Replacements in a minibinder against PTS sugar transporter subunit IIA

Target, PTS sugar transporter subunit IIA from Actinomycetes: MSESLSRELIRKELVQIDVEVEDQREYFDRTTDQLVKLGYARPSLKEAIVEREIKYPTALPTKPVPIAIPHSDIEHIIHPFIAVSRFASPIGWHEMGNPSSILQIKYAFMLGFNEKQGHVKLLQVLLKNFGRDGFIEGLRNAKTADELYEACIALDGLK

Starting 65-residue minibinder: MDAEFERKARKLLDKIRNSSGQERLNAVIALMVAKVNFGGKFDFDSFVRSQKVDLTDEEIELLLN

Predicted starting complex, target first:
Amino acid sequence: MSESLSRELIRKELVQIDVEVEDQREYFDRTTDQLVKLGYARPSLKEAIVEREIKYPTALPTKPVPIAIPHSDIEHIIHPFIAVSRFASPIGWHEMGNPSSILQIKYAFMLGFNEKQGHVKLLQVLLKNFGRDGFIEGLRNAKTADELYEACIALDGLK
Amino acid sequence: MDAEFERKARKLLDKIRNSSGQERLNAVIALMVAKVNFGGKFDFDSFVRSQKVDLTDEEIELLLN
Repeated sequence: MSESLSRELIRKELVQIDVEVEDQREYFDRTTDQLVKLGYARPSLKEAIVEREIKYPTALPTKPVPIAIPHSDIEHIIHPFIAVSRFASPIGWHEMGNPSSILQIKYAFMLGFNEKQGHVKLLQVLLKNFGRDGFIEGLRNAKTADELYEACIALDGLK
Repeated sequence: MDAEFERKARKLLDKIRNSSGQERLNAVIALMVAKVNFGGKFDFDSFVRSQKVDLTDEEIELLLN
């Protein structure tokens, strides 16, 4: 039986606003360290998600802003999560299915699901909401992690 | 008619036809994003069916629902 994505997957403690990193690897290192410390993921996630991203990049040229949906196999996940990060400055990320292309990513949604292809379900929700008036402005105008979290749980299509 | 979108969609459907595993899934996802980005009046369902790609039930749900 297929389940819709729960808004509870967006964990308030995993929302990061105006993240300052030099590159994608620093983002992965910091975020996976936090996930392990908080009990969401096994220590094996750090290397697994980096290796997967190199092999299968996750940036997508969504409009009006490109996003990334980094994820790994379910064996590295203890508790399901969506970890949302807004970068202070966009960082380069290779495009899914077109790795010679580099997109400048402002938002990353790191996914830890027990279901295969949960990242596709989240992408469908995000795509519907990107077309809604005001949704992207809400993400952009958030001034605190709490405000960014509230914008994210307001996504139409979550339970 | 947007010939550029049709060309991109045809290329991605060809990649789906000739790929398996993660590479195929990535092409399906790319086509889904392209469909959404286009946003115009285009009978995408008829177009996809005309390309005669053996899509799985899951792929049909992603692209056509």

All structures and outcomes here were computed predictions, not measurements.

1. The first mutant, I29H+M32F, altered binder helix 2, where I29 had touched target L60, M96 and V120, and M32 target L123 and Q124. Predicted binding verdict: worsened, so the starting design remained the parent sequence. H29 met target L123 and L127, and F32 target L127 and K128. Polar histidine may have suited this nonpolar patch poorly, although neither replacement was tested alone.

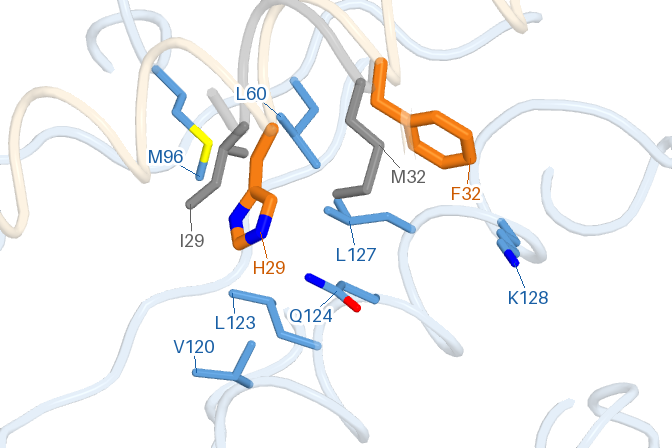
I29H+M32F near target L60, M96, L123 and L127, with old side chains gray, new ones orange and target residues blue. Dashes in these pictures mark polar contacts in a single prediction; a bond that most other predictions lack is treated as absent in the text.

2. Q22E+I29Y+M32F+V33A also changed Q22, which had hydrogen-bonded to target R52, and V33, which had rested against target L60, P61 and T62. Afterward, the binder showed a loss in predicted affinity. E22 formed a salt bridge with target R52 but approached negatively charged D73, while Y29 reached only target L123 and A33 only L60. Repulsion and poorer packing could both have contributed.

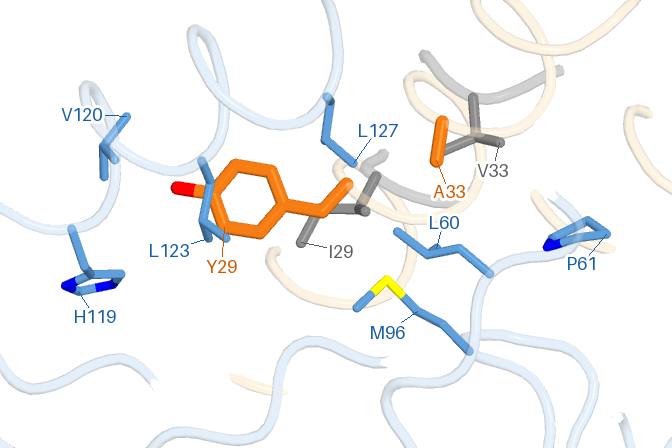
I29Y+V33A near target L60, P61, M96 and L123.

3. M32K+E58D replaced the methionine beside target L123 and Q124, and a helix 4 glutamate without lasting contacts. Owing to this pair, the modelled complex strengthened, and the mutant became the parent sequence. The binder shifted: K32 lay against target L127 and K128, D58 and E61 met target V120, and I29 exchanged target V120 for L123 and L127. The gain may have come from this reseating.

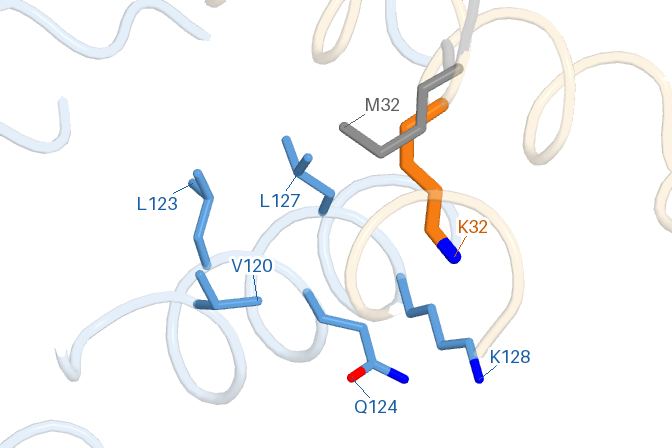
M32K near target L123, Q124, L127 and K128.

4. Before E23L+N26L+D58A+E61L, binder E23 had grazed target Y56, N26 had touched target M96, and D58 and E61 had touched target V120. The effect on predicted binding was severely detrimental. The binder could not be placed reliably, leaving no contacts to explain the cost of removing these polar groups.

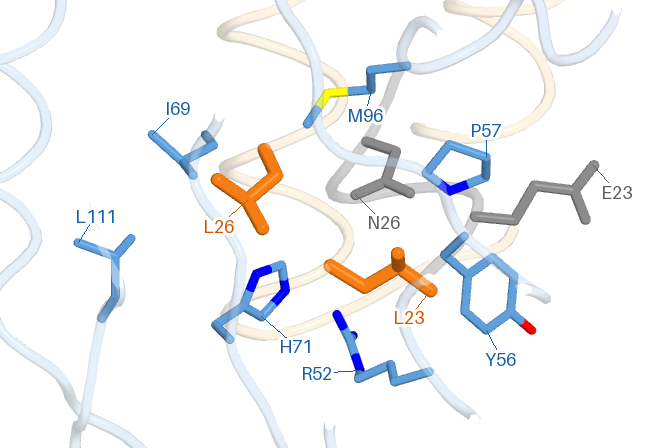
E23L+N26L with target R52, Y56 and M96.

5. N26I+L62Q changed the asparagine beside target M96 and a helix 4 leucine lying against target L123 and Q124. Predicted binding verdict: greatly worsened. Again no dependable bound arrangement emerged. Both mutants with a nonpolar residue at 26 fared badly, but making position 62 polar could equally have been responsible here.

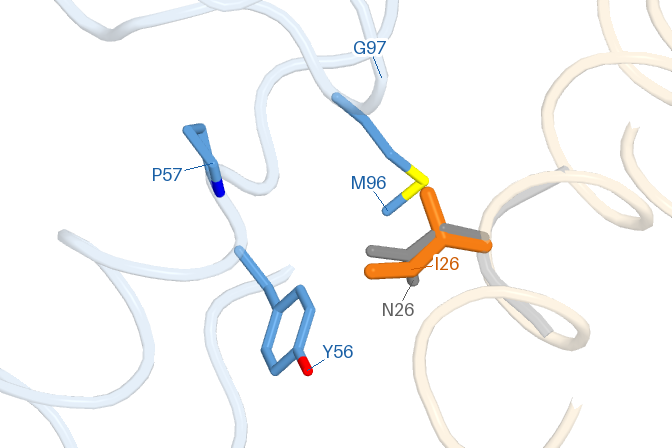
N26I laid onto the parent sequence's pose, near target Y56, P57 and M96.

6. In K32E+N65I, the old lysine had touched target L127 and K128, and the terminal asparagine had made backbone hydrogen bonds with target Q124 and K128. After these replacements, computed affinity fell far below that of the parent sequence. E32 kept only target L127, and I65 had no lasting partner. Glutamate formed no salt bridge with target K128, and losing the terminal bonds may have added to the cost.

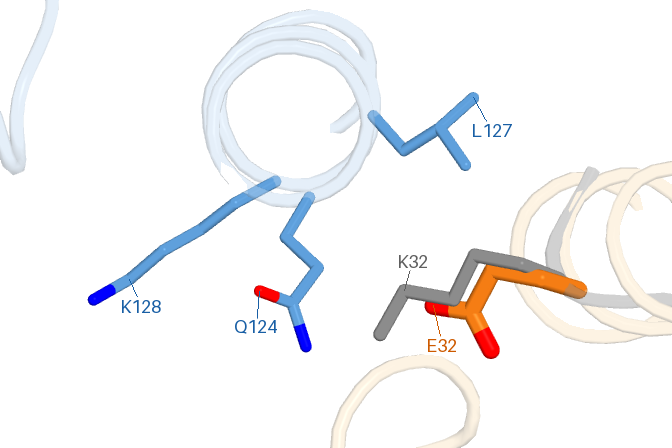
K32E near target Q124, L127 and K128.

7. K32E+V33F+N37D+D58N altered residues facing target L127 and K128 (K32), V120 (D58) and the L60–K63 loop, which V33 had touched and N37 had hydrogen-bonded. Owing to these replacements, the modelled complex weakened sharply. No reliable placement was found. Crowding at the loop was plausible, as was the loss of the N37 amide, since aspartate's side chain cannot donate hydrogen bonds.

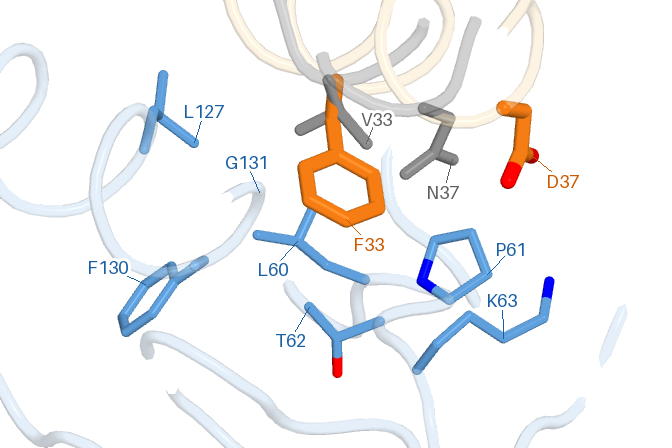
V33F+N37D with target L60, P61, T62 and K63.

8. N37R alone replaced the helix 2 amide bonded to the backbone of target P61 and K63. Its effect on predicted binding was strongly detrimental. R37 kept the bond to target P61, lost the one to K63, and brought positive charge near that lysine. A short, neutral side chain apparently fitted this loop better.

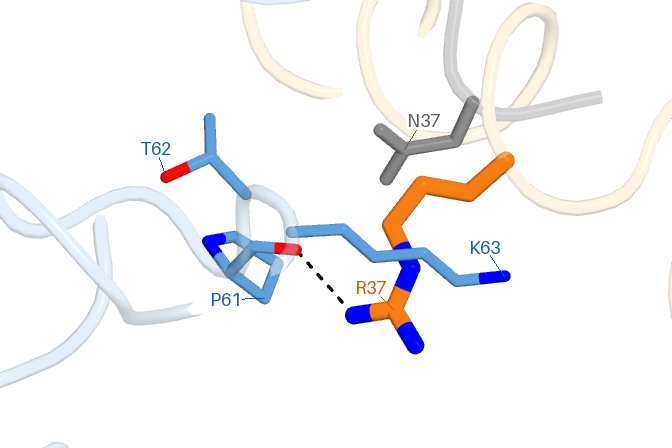
N37R near target P61, T62 and K63.

9. A30L enlarged a helix 2 alanine that had made no persistent target contact. Predicted binding verdict: improved, and the replacement was carried forward. L30 reached target M96, probably burying enough nonpolar surface to outweigh a lost backbone bond between binder N65 and target K128.

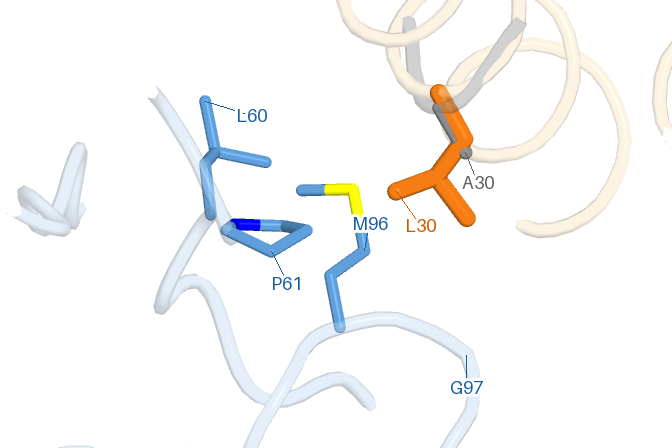
A30L near target L60, P61, M96 and G97.

10. V33L lengthened the valine then nestled among target L60, P61, T62 and L127. After it, the binder lost predicted affinity relative to the parent sequence. L33 kept the loop contacts but not target L127. Binder N37 lost its bond to target K63, and E61 its salt bridge with target K121, suggesting that the extra bulk disturbed the fit.

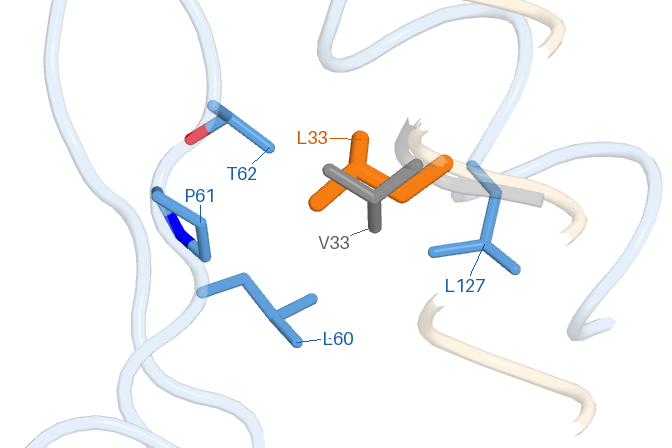
V33L near target L60, P61, T62 and L127.

11. Before L30M+K32M+E61L+N65G, L30 had touched target M96 and K32 target L127, while E61 had paired with target K121 and N65 had made a backbone bond with target Q124. Owing to these replacements, the modelled complex strengthened, giving a new parent sequence. M30 spanned target P61, E95 and M96, and M32 met target L127 and K128. L61 covered target V120 and made a backbone bond with Q124, whereas G65 only skimmed the target. Broader nonpolar contact probably helped, though no replacement could be credited alone.

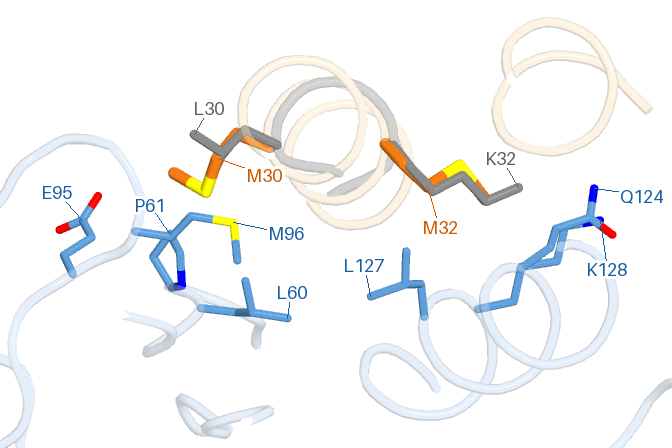
L30M+K32M near target P61, E95, M96, L127 and K128.

12. L61N put a polar amide in place of the helix 4 leucine beside target V120 and Q124. The effect on predicted binding was detrimental. N61 merely brushed target Q124, losing the backbone bond and the V120 contact. This suggested that leucine's hydrocarbon surface was useful against the target valine.

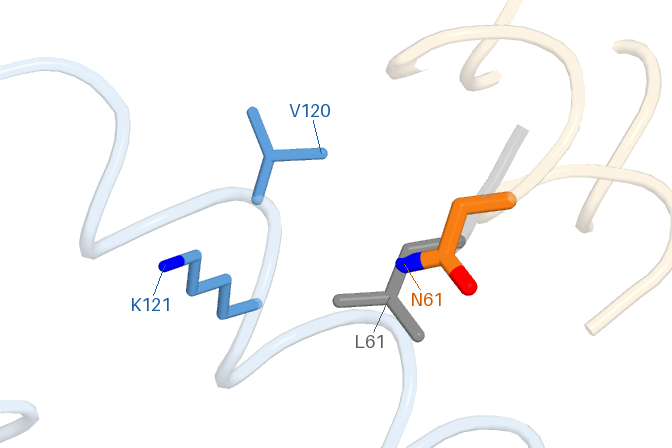
L61N near target V120 and K121.

13. L63I changed a helix 4 residue with no sustained target contact. Predicted binding verdict: greatly worsened. I63 also stayed clear of the target, and binder I29 lost target L127. The contacts did not explain so large a drop; isoleucine's branching near the backbone may have disturbed the binder's own fold.

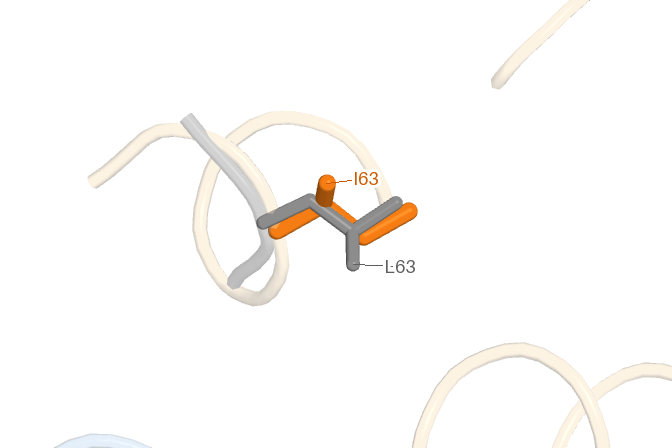
L63I, with no target residue close enough to be drawn.

14. L62F enlarged the leucine against target L123 and Q124. After it, the binder showed lower computed affinity than the parent sequence. F62 kept both partners and added target V120 and a backbone bond with Q124. However, binder Q22, I29 and D58 lost target H71, L127 and V120, respectively, so the ring may have gained local contact at the expense of overall fit.

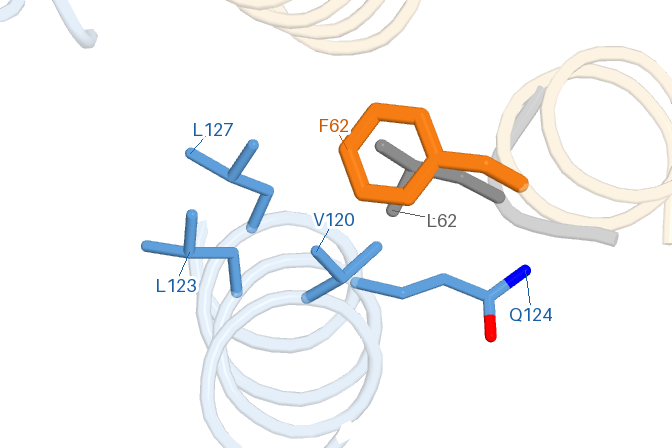
L62F near target V120, L123, Q124 and L127.

15. M30A+M32W+D58L+L62M changed M30, which had touched target P61, E95 and M96, and three residues lining the target's V120–K128 helical stretch. Owing to this combination, the modelled complex weakened drastically. Its arrangement was too uncertain to interpret. Alanine at 30 had already done worse than leucine, but tryptophan's bulk or the helix 4 changes might also have mattered.

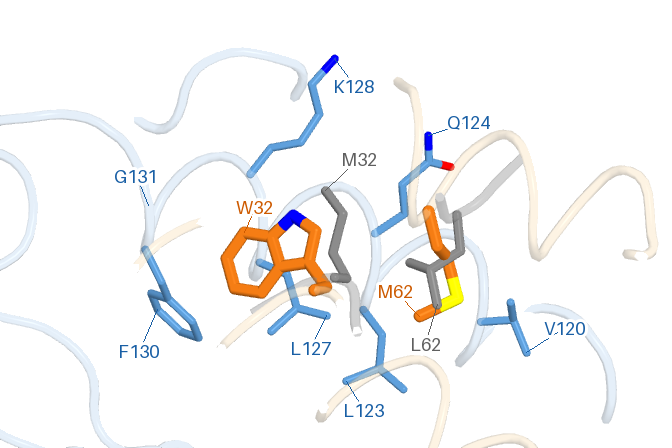
M32W+L62M with target L123, Q124, L127 and K128.

16. D58E+L61E placed glutamates at two helix 4 positions that had touched target V120. The effect on predicted binding was detrimental. E58 only grazed target Q117, and E61 kept just the backbone bond with target Q124. Neither now touched target V120, a likely cost, although binder L62 reached it instead.

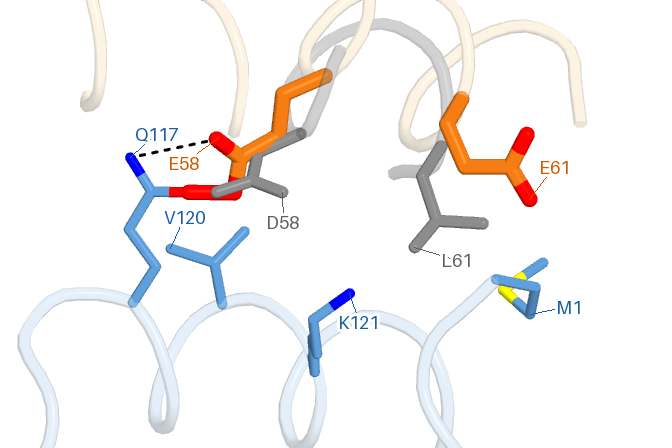
D58E+L61E near target Q117, V120 and K121.

17. Before Q22D+M30Y+V33F+V36D, Q22 had hydrogen-bonded to target R52 and H71, M30 and V33 had lined the target loops around M96 and P61, and V36 had touched target K128. Predicted binding verdict: greatly worsened. D22 paired with target R52 but neared like-charged D73, Y30 bonded to target E95, and D36 scarcely reached target K128. F33 kept its loop contacts, but binder N37 lost its bond to target P61. Repulsion and aromatic crowding may have outweighed the new bonds.

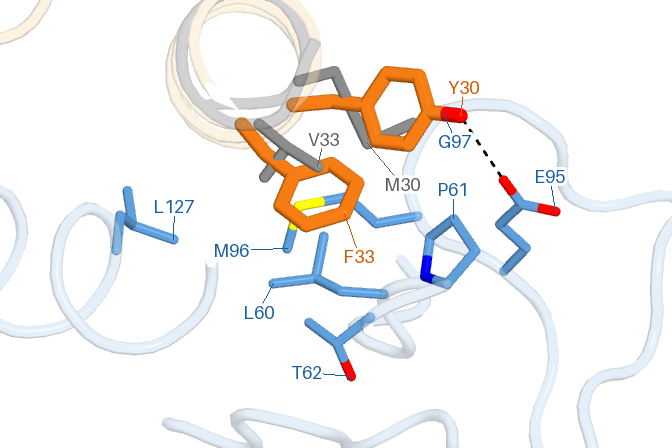
M30Y+V33F near target L60, P61, T62, E95 and M96.

The best design was mutant 11, which carried A30M+E58D+E61L+N65G relative to the start and was predicted to bind far better than it: MDAEFERKARKLLDKIRNSSGQERLNAVIMLMVAKVNFGGKFDFDSFVRSQKVDLTDDEILLLLG

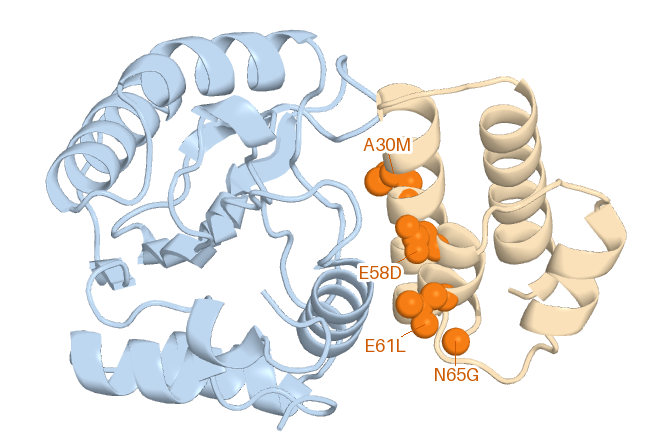
The final complex, with the target pale blue, the binder pale orange and side chains differing from the start as orange spheres.

The predictions favored a nonpolar face on binder helix 2: I29 among target L60, M96, L123 and L127, methionine or leucine at 30 against target M96, compact V33 at the target's L60–T62 loop, and flexible methionine or lysine at 32. Neutral amides flanked this face, with Q22 bonding to target R52 and H71, and N37 to the backbone of target P61 and K63. On helix 4, they favored D58 and L61 beside target V120, L62 against target L123 and Q124, and leucine at 63 despite its lack of target contact.

They disfavored arginine at 37, extra bulk at 33 or 62, asparagine at 61 and isoleucine at 63. Acidic residues at 22 or 32, rings at 29 or 32, and nonpolar residues at 26 also fared poorly, though they were tried only alongside other replacements.